Target, an IPExxxVDY family protein from Chitinophagaceae: MKLKLDVAEMAEEFFEDAHLMGIVAPIRDYQFCWHLNQHLRFRFRVNVDLEIQMTKKNRHYYFPIYEYQEPQLYRAHYLYRNQHDGEYLLPEFRHLDYIWLTKGENIQEGLITEIAQTIRSFNGVQLVVEMTNEKIRNKEHLIF

Starting binder, a nanobody (VHH) of 112 residues: EVQLVESGGGLVQAGGSLRLSCVASGIDFDLEAMAWYRQPPGNERDWVATIYGSATYEADSVKGRFTVSRDNAKNTLYLQMNSLEPEDTATYYCWDFTQVIWGQGTLVTVSS

Predicted starting complex, target first:
């Protein structure tokens, strides 16, 4: 009971100033990040210190995170791959290839809309959805 | 129970048109991201088109020829297929991204 409440409080704090999007794009992560950097003028790079590890039935699964910290802003973007070796970071959304977290200050609807519209224009992108907290059962898997 | 039922497939001459329907039950249809996929004989399923709210997405191979739409009052997803070519021959499937569920498919055969 008490431990369950502590995890819920940690998740609330992590996602307090955050926005989540899901992306269906069967594009390799290197190619996808290259398109993101070119069209958004971002500098996504893998951050090995943020890698999420999961253990299931004596198997280890690793989910790299690409990170871009906006210069001189308290706002950053994180791109998660949702799958590794047949296991999912968010199993309830196994149709998603990528999860995009924006975290920090001044996350305005205009910023999110512009990012989403840019991603939608990429060849091979099949869906961009905004993800609401109420529908994500395993959002603690995104915490780093 | 979530269920997707496709219909409207059949045999058509090249250059012809068909409209496919997918009736959904057991979901809040207005909020769903829905798509059409197709599986040509002996091949893997290919994405065709997606609709989410007012946004639509189409594969390059069908742009300008196929139109995805929805009628929320009827819980029905549509695919209007124009200027059909023999390479459009496939079983067409309805897909719900959130429910992660397929329909049974409807066969479209385009003769030359």
């Amino acid at each position: 009971m008490k431990l369950k409440l502590d995890v819920a409080e940690m998740a609330e704090e992590f996602f307090e100033d955050a926005h989540l999007m899901g992306i269906v794009a069967p594009i390799r992560d290197y190619q996808f990040c290259w398109h993101l950097n070119q069209h958004l003028r971002f500098r996504f790079r893998v951050n090995v210190d943020l890698e999420i590890q999961m253990t299931k039935k004596n198997r280890h699964y690793y989910f790299p995170i690409y990170e871009y910290q906006e210069p001189q802003l308290y706002r950053a973007h994180y791109l998660y791959r949702n799958q590794h070796d047949g296991e999912y970071l968010l199993p309830e959304f196994r149709h998603l290839d990528y999860i995009w977290l924006t975290k920090g200050e001044n996350i305005q609807e205009g910023l999110i809309t512009e990012i989403a519209q840019t991603i939608r224009s990429f060849n091979g992108v099949q869906l961009v959805v905004e993800m609401t907290n109420e529908k994500i059962r395993n959002k603690e898997h995104l915490i780093f | 129970e979530v269920q997707l039922v496709e219909s409207g497939g059949g045999l058509v001459q090249a250059g012809g048109s068909l409209r496919l329907s997918c009736v959904a039950s057991g979901i809040d249809f207005d909020l769903e991201a829905m798509a059409w996929y197709r599986q040509p004989p002996g091949n893997e399923r290919d994405w065709v088109a997606t609709i989410y709210g007012s946004a639509t997405y189409e594969a390059d191979s069908v742009k300008g020829r196929f139109t995805v739409s929805r009628d929320n009052a009827k819980n029905t997803l549509y695919l209007q297929m124009n200027s059909l070519e023999p390479e459009d021959t496939a079983t067409y499937y309805c897909w719900d991204f959130t429910q992660v569920i397929w329909g049974q498919g409807t066969l479209v055969t385009v003769s030359s």

The site centres on the target strand running from Gln126 to Glu130, flanked by Val24 on another strand, helical Arg120, and loop residues including Phe93, Arg94, His95 and Val125. Initially, the binder's Ala33, Thr50, Tyr52, Tyr57 and Phe97 gather around target Leu127, while its framework Tyr37 and Trp47 meet target Gln126. Numbering is sequential along each chain, not by an antibody scheme. All structures and outcomes here come from a structure prediction model, with no binding measured.

## Position 56

T56E ranks about the same as the starting design and is not kept. Thr56, in CDR2, only grazes target Arg120. A glutamate could in principle pair with that arginine, but Glu56 makes no lasting contact with the target.

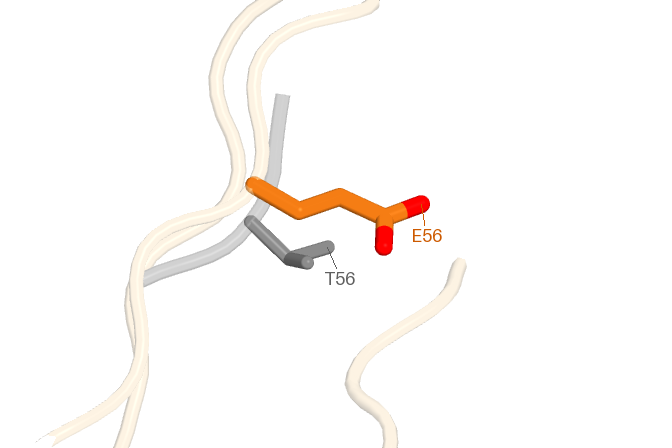
T56E, with no target residue near enough to draw; close-ups show old side chains in gray, new ones in orange and target residues in blue. The close-ups each come from a single predicted structure, whose polar contacts are dashed; some don't hold up in repeat predictions, and the text doesn't count them.

## Position 57

Y57D is predicted to diminish binding sharply. Tyr57, in CDR2, lies against target Arg120, Gln126 and Leu127, and hydrogen-bonds to Arg120 and the Val128 backbone. With aspartate, the model finds no convincing complex. Despite the nearby arginine, a short, charged side chain may be costly to bury here.

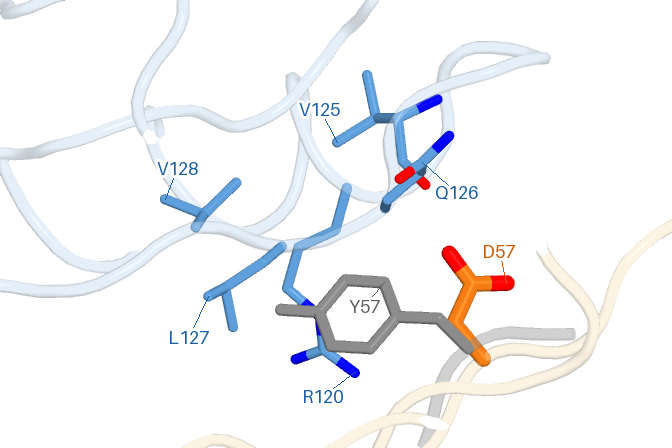
Y57D laid onto the earlier pose, with target Arg120 and Val125 through Val128.

## Positions 56, 97 and 98

The mutant carrying T56V, F97M and T98R ranks far worse than the starting design and cannot be placed reliably. Of the original residues, only Phe97 in CDR3 makes substantial contact, with target Val24, His95 and Leu127. Losing its ring is a plausible cause, though the three mutations cannot be separated.

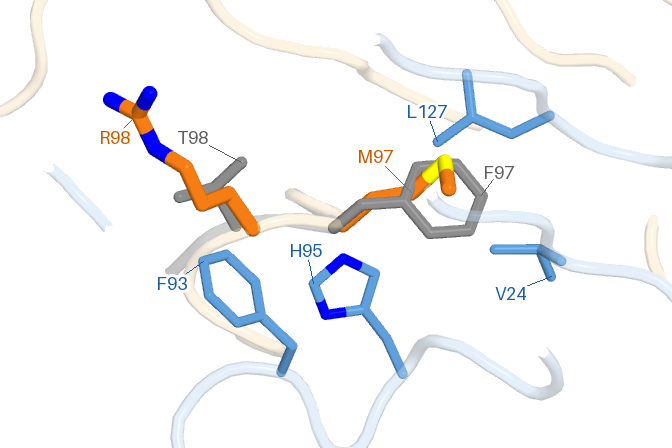
F97M and T98R laid onto the earlier pose, with target Val24, Phe93, His95 and Leu127.

## An amide at 57

Y57N ranks better and becomes the best design so far. Asn57 gives up the tyrosine's contacts but for the one with target Gln126, and hydrogen-bonds to the backbone of Arg120 and Val125. Asparagine is about the size of aspartate, but it is neutral and can donate hydrogen bonds to backbone carbonyls, which probably explains their different outcomes.

Elsewhere, binder Tyr52 leaves target Leu127 and bonds to the Glu130 backbone, binder Trp95 meets target His95, and binder Phe97 reaches target Phe93.

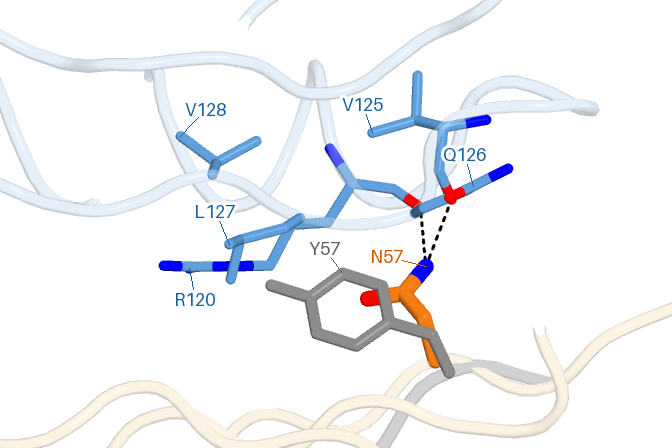
Y57N with target Arg120 and Val125 through Val128.

## Positions 55, 56 and 97

Together, A55Y, T56W and F97Y leave predicted binding about level with the Y57N design, which stays in place. The binder shifts. In CDR2, Tyr55 rests on target Val129 where Ala55 met Arg120, and Trp56 just brushes Leu127. Tyr97 trades the phenylalanine's hydrophobic partners, target Phe93, Leu96, Leu127 and Val129, for Val24, His95 and a hydrogen bond to Gln126.

Binder Tyr37 also bonds to Gln126, but Thr50 and Tyr52 lose their bonds to the target backbone. Gains and losses appear to cancel.

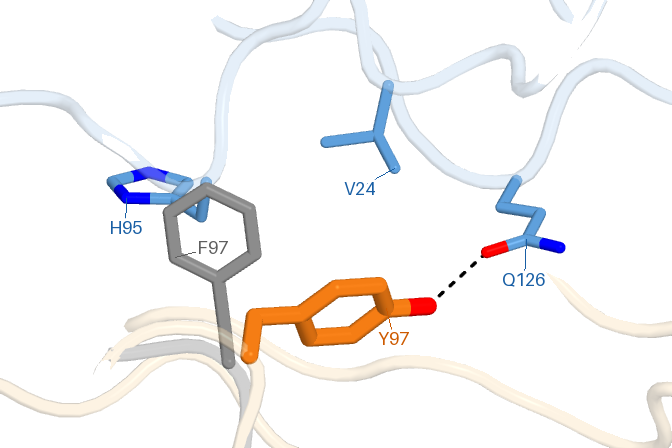
F97Y with target Val24, His95 and Gln126, the old binder laid onto the new pose.

## Positions 50, 52 and 57

Combining T50N, Y52Q and N57L gives a much poorer predicted binder, with no dependable pose. The original CDR2 residues all hydrogen-bond to target backbone: Thr50 at Gln126, Tyr52 at Glu130, and Asn57 at Arg120 and Val125. Leucine's side chain cannot form such bonds, but the other two mutations may share the blame.

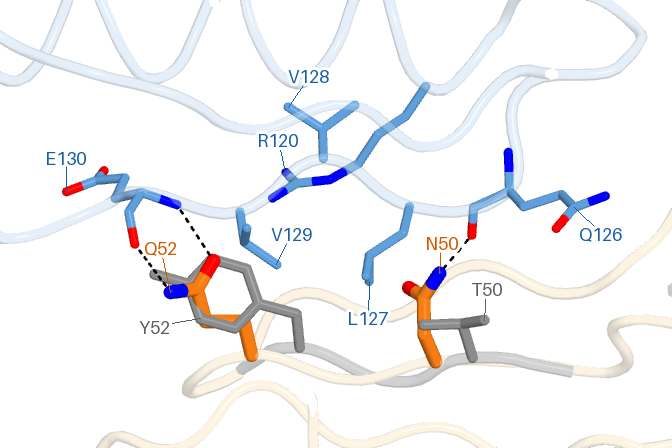
Y52Q and T50N with target Arg120 and Gln126 through Glu130.

## Positions 57, 97 and 98

With N57Q, F97Y and T98W, the mutant is about as likely to bind as the Y57N design, by the model, and is not adopted. Gln57 preserves the bonds to the backbone of target Arg120 and Val125, suggesting that a longer amide can do the same job. Tyr97 sits against target Val24 and Leu127. In CDR3, Trp98 spreads across target Phe93, Val129, Met131 and Lys135, where threonine only skimmed Lys135. The added packing brings no net gain.

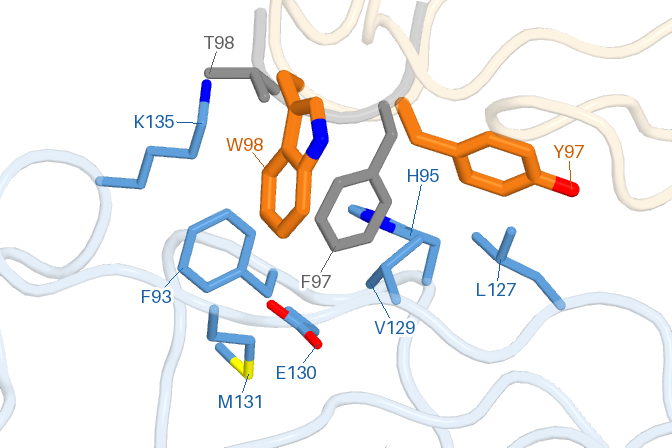
F97Y and T98W with target Phe93, His95, Leu127, Val129 through Met131 and Lys135.

## Tyrosine at 97

F97Y alone ranks far worse than the Y57N design. The ring leaves the hydrophobic patch around target Phe93 and Leu127 for Val24, His95 and Gln126, hydrogen-bonding to the last. Binder Thr50 and Tyr52 lose their bonds to the target backbone, and Ala55 parts from target Arg120. One new bond apparently cannot repay these losses, and the companion mutations in the earlier Tyr97 mutants seem to have compensated.

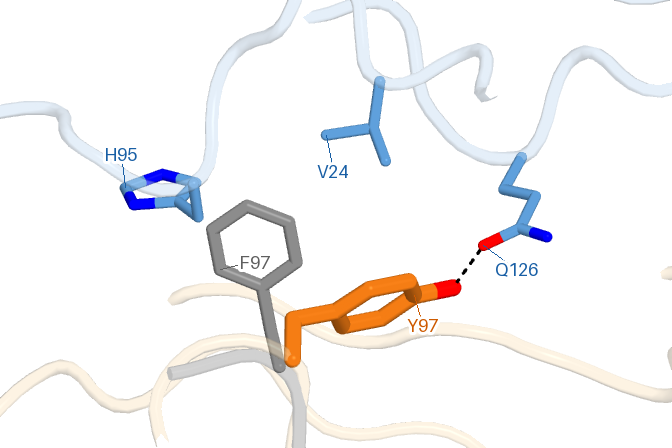
F97Y with target Val24, His95 and Gln126, the old binder laid onto the new pose.

## Positions 29, 97 and 100

The combination of F29I, F97Y and V100K is predicted to boost binding, and joins Asn57 in the best design so far. The pose shifts, with Tyr97 against target Val24 and His95 and bonded to Gln126. Binder Ala33 and Tyr52 now meet His95, and Tyr37 bonds to Gln126, while Thr50 and Tyr52 again lose their backbone bonds.

Since F97Y alone fares badly, one or both companions must matter. Yet neither Ile29 in CDR1 nor Lys100 in CDR3 holds a contact with the target, and the residues they replace made little or none. The contacts do not explain their contribution.

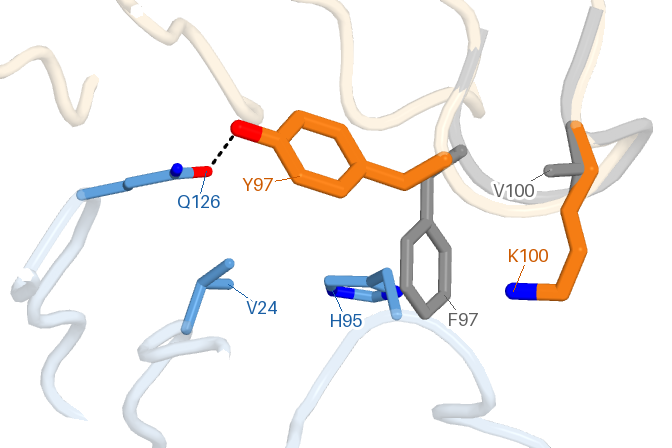
F97Y and V100K with target Val24, His95 and Gln126, the old binder laid onto the new pose.

## Tryptophan at 98

T98W is less likely to bind, by the model, than the best design so far. Thr98 lightly touches target Arg94 and His95; Trp98 leans on Arg94 and bonds to it through its own backbone. These added contacts do not account for the decline, though a bulky ring may fit awkwardly beside this polar loop.

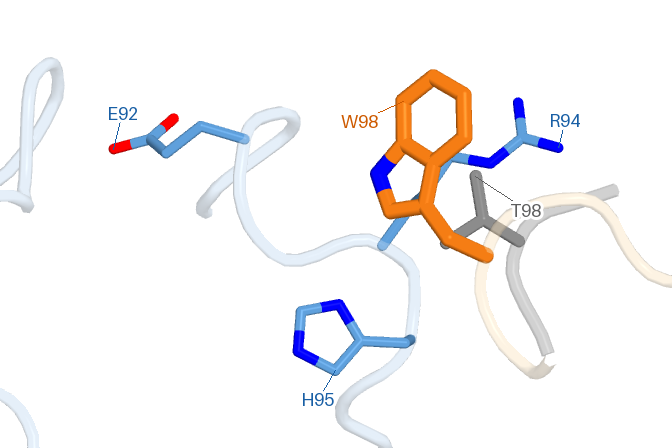
T98W with target Glu92, Arg94 and His95.

## Aspartate at 98

T98D makes no appreciable difference to predicted binding, so Thr98 stays. Asp98 hydrogen-bonds to both the side chain and the backbone of target His95. Such bonds may do little more than replace those the carboxylate would make with water.

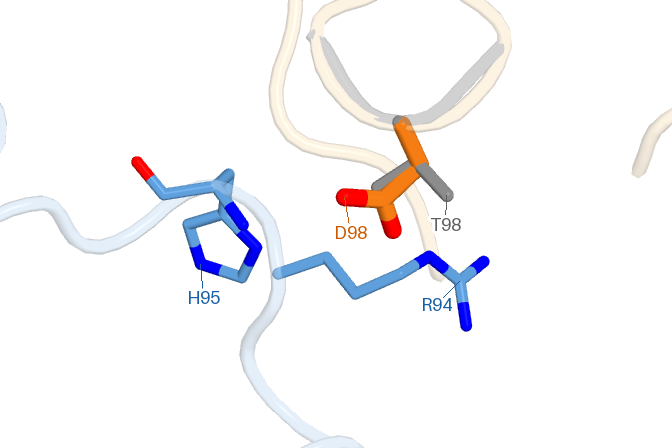
T98D with target Arg94 and His95.

## Asparagine at 97

Y97N yields a poorer predicted binder than the best design so far. Asn97 stays against target His95 and bonds to its backbone, but loses the tyrosine's contact with Val24 and bond to Gln126. Although binder Thr50 picks up a bond to Gln126, Tyr52 leaves target Leu127, and Asn57 releases the backbone of Arg120 and Val125. The ring's reach probably helps seat the whole binder.

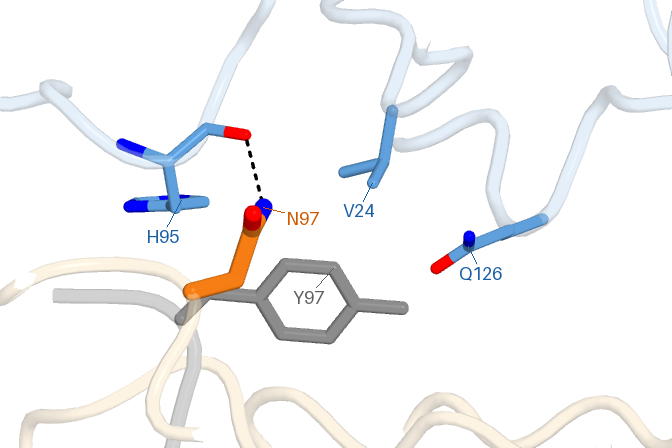
Y97N with target Val24, His95 and Gln126.

## Position 52

Y52N also ranks worse. Tyr52 lies against target His95 and Leu127; Asn52 still touches Leu127 and now hydrogen-bonds to His95. A broad aromatic face seems to serve these neighbours better than a small amide, even one that adds a bond.

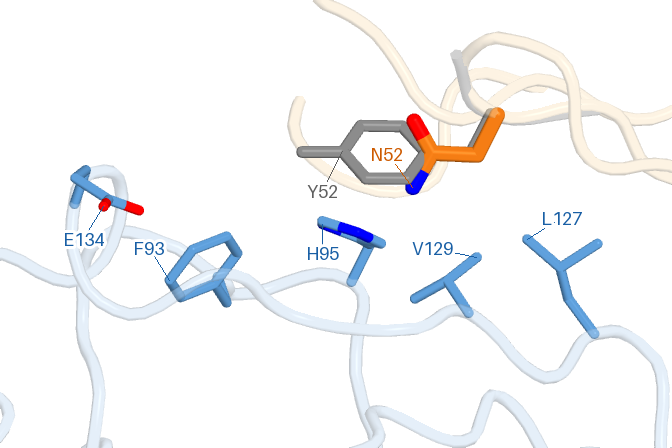
Y52N with target Phe93, His95, Leu127, Val129 and Glu134.

## Position 50

The model makes T50L less likely to bind than the best design so far. Leu50 keeps the threonine's contact with target Leu127 and adds Gln126, but binder Asn57 loses its packing on Gln126 and its bonds to the backbone of Arg120 and Val125. The larger side chain probably crowds the asparagine out of position.

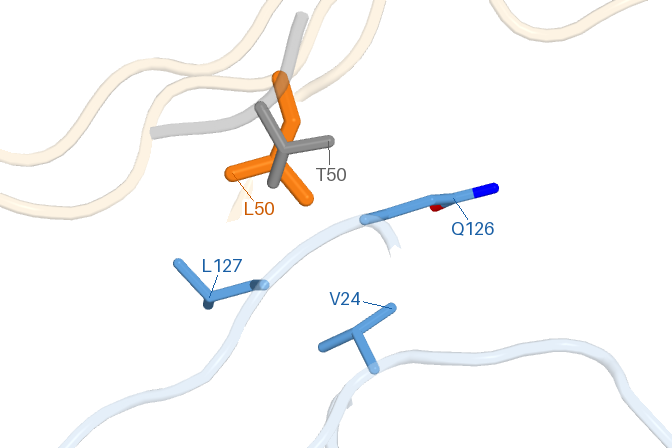
T50L with target Val24, Gln126 and Leu127.

## Positions 52, 57 and 98

Y52S, N57W and T98D together rank far worse than the best design so far, and no credible complex emerges. Serine removes the ring that meets target His95 and Leu127, while tryptophan replaces the amide bonded to the backbone of Arg120, Val125 and, in this pose, Gln126. T98D is neutral alone, so suspicion falls on the two CDR2 mutations.

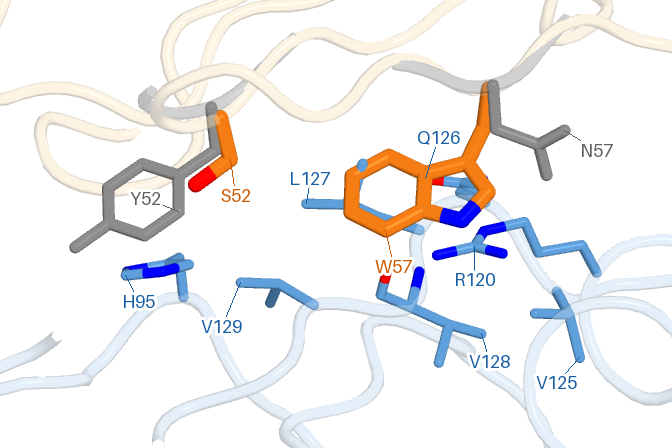
N57W and Y52S laid onto the earlier pose, with target His95, Arg120 and Val125 through Val129.

## Positions 50, 52 and 97

The set T50I, Y52V and Y97S is predicted to diminish binding. Ile50 extends its packing from target Leu127 to Val24 and Gln126, Val52 retains His95 and Leu127, and binder Ala55 settles against Leu127. Ser97, however, only grazes target Arg94 and His95, and Asn57 loses its hold on Arg120, Val125 and Gln126. Either enlarging residue 50 or shrinking residue 97 could be responsible, as T50L and Y97N each disturb the asparagine.

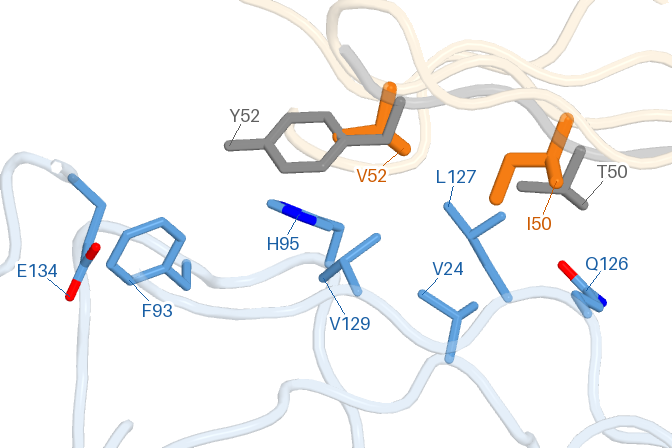
Y52V and T50I with target Val24, Phe93, His95, Gln126, Leu127, Val129 and Glu134.

## Positions 55, 57 and 98

A55N, N57W and T98D make a far poorer predicted binder, which the model cannot position with confidence. Ala55 and Thr98 have only glancing contacts to lose, whereas Asn57 is bonded to the target backbone. Both mutants containing Trp57 lose their pose, which points to that mutation, although it is never tested alone.

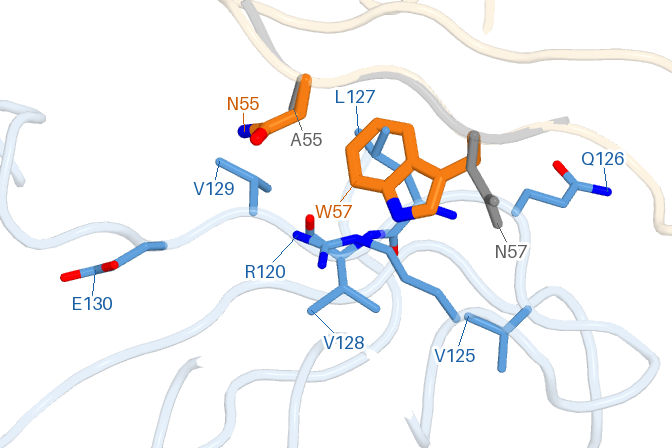
N57W and A55N laid onto the earlier pose, with target Arg120 and Val125 through Glu130.

## Positions 32, 55 and 56

With E32N, A55Y and T56W, the mutant ranks better than the best design so far and replaces it. Where Ala55 skimmed the target strand, Tyr55 lies against Val129 and Glu130 and hydrogen-bonds to the Glu130 backbone. Trp56, like the threonine before it, only brushes target Leu127, and residue 32 in CDR1 holds no contact in either form. Tyr55 offers the most visible explanation, but its effect is not isolated, and removing the charge of Glu32 could also contribute.

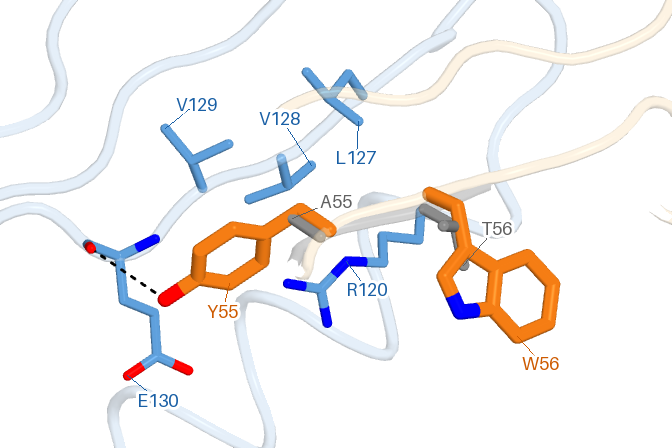
A55Y and T56W with target Arg120 and Leu127 through Glu130.

## What the target wants

The best design overall carries F29I, E32N, A55Y, T56W, Y57N, F97Y and V100K. It ranks far better than the start, and its interface is predicted with confidence.

Final sequence: EVQLVESGGGLVQAGGSLRLSCVASGIDIDLNAMAWYRQPPGNERDWVATIYGSYWNEADSVKGRFTVSRDNAKNTLYLQMNSLEPEDTATYYCWDYTQKIWGQGTLVTVSS

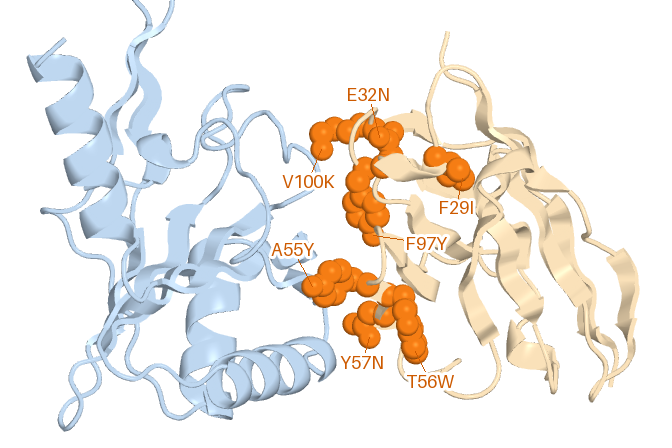
The final complex, with the target pale blue, the binder pale orange and side chains that differ from the start as orange spheres.

The predictions favor a binder that covers the target's strand with rings and hydrogen-bonds to its exposed backbone. Binder position 57 is best served by a neutral amide facing the backbone of target Arg120 and Val125. Position 50 suits a small residue such as threonine against Leu127, and position 52 an aromatic ring across His95, Leu127 and Val129. Tyrosine at 55 extends the interface to Glu130, though it is only tested alongside other mutations. Position 97 favors a ring, with tyrosine reaching target Val24, His95 and Gln126, but its advantage over phenylalanine depends on accompanying mutations. Binder Tyr37 and Trp47 at Gln126, and Ala33 at His95, complete the interface and are never varied.

The predictions disfavor aspartate at 57 and, less certainly, leucine or tryptophan there. They also argue against larger hydrophobic residues at 50, small replacements for the rings at 52 and 97, and tryptophan at 98 in the final pose. An added contact is a poor trade when it pulls Asn57 away from the target's backbone.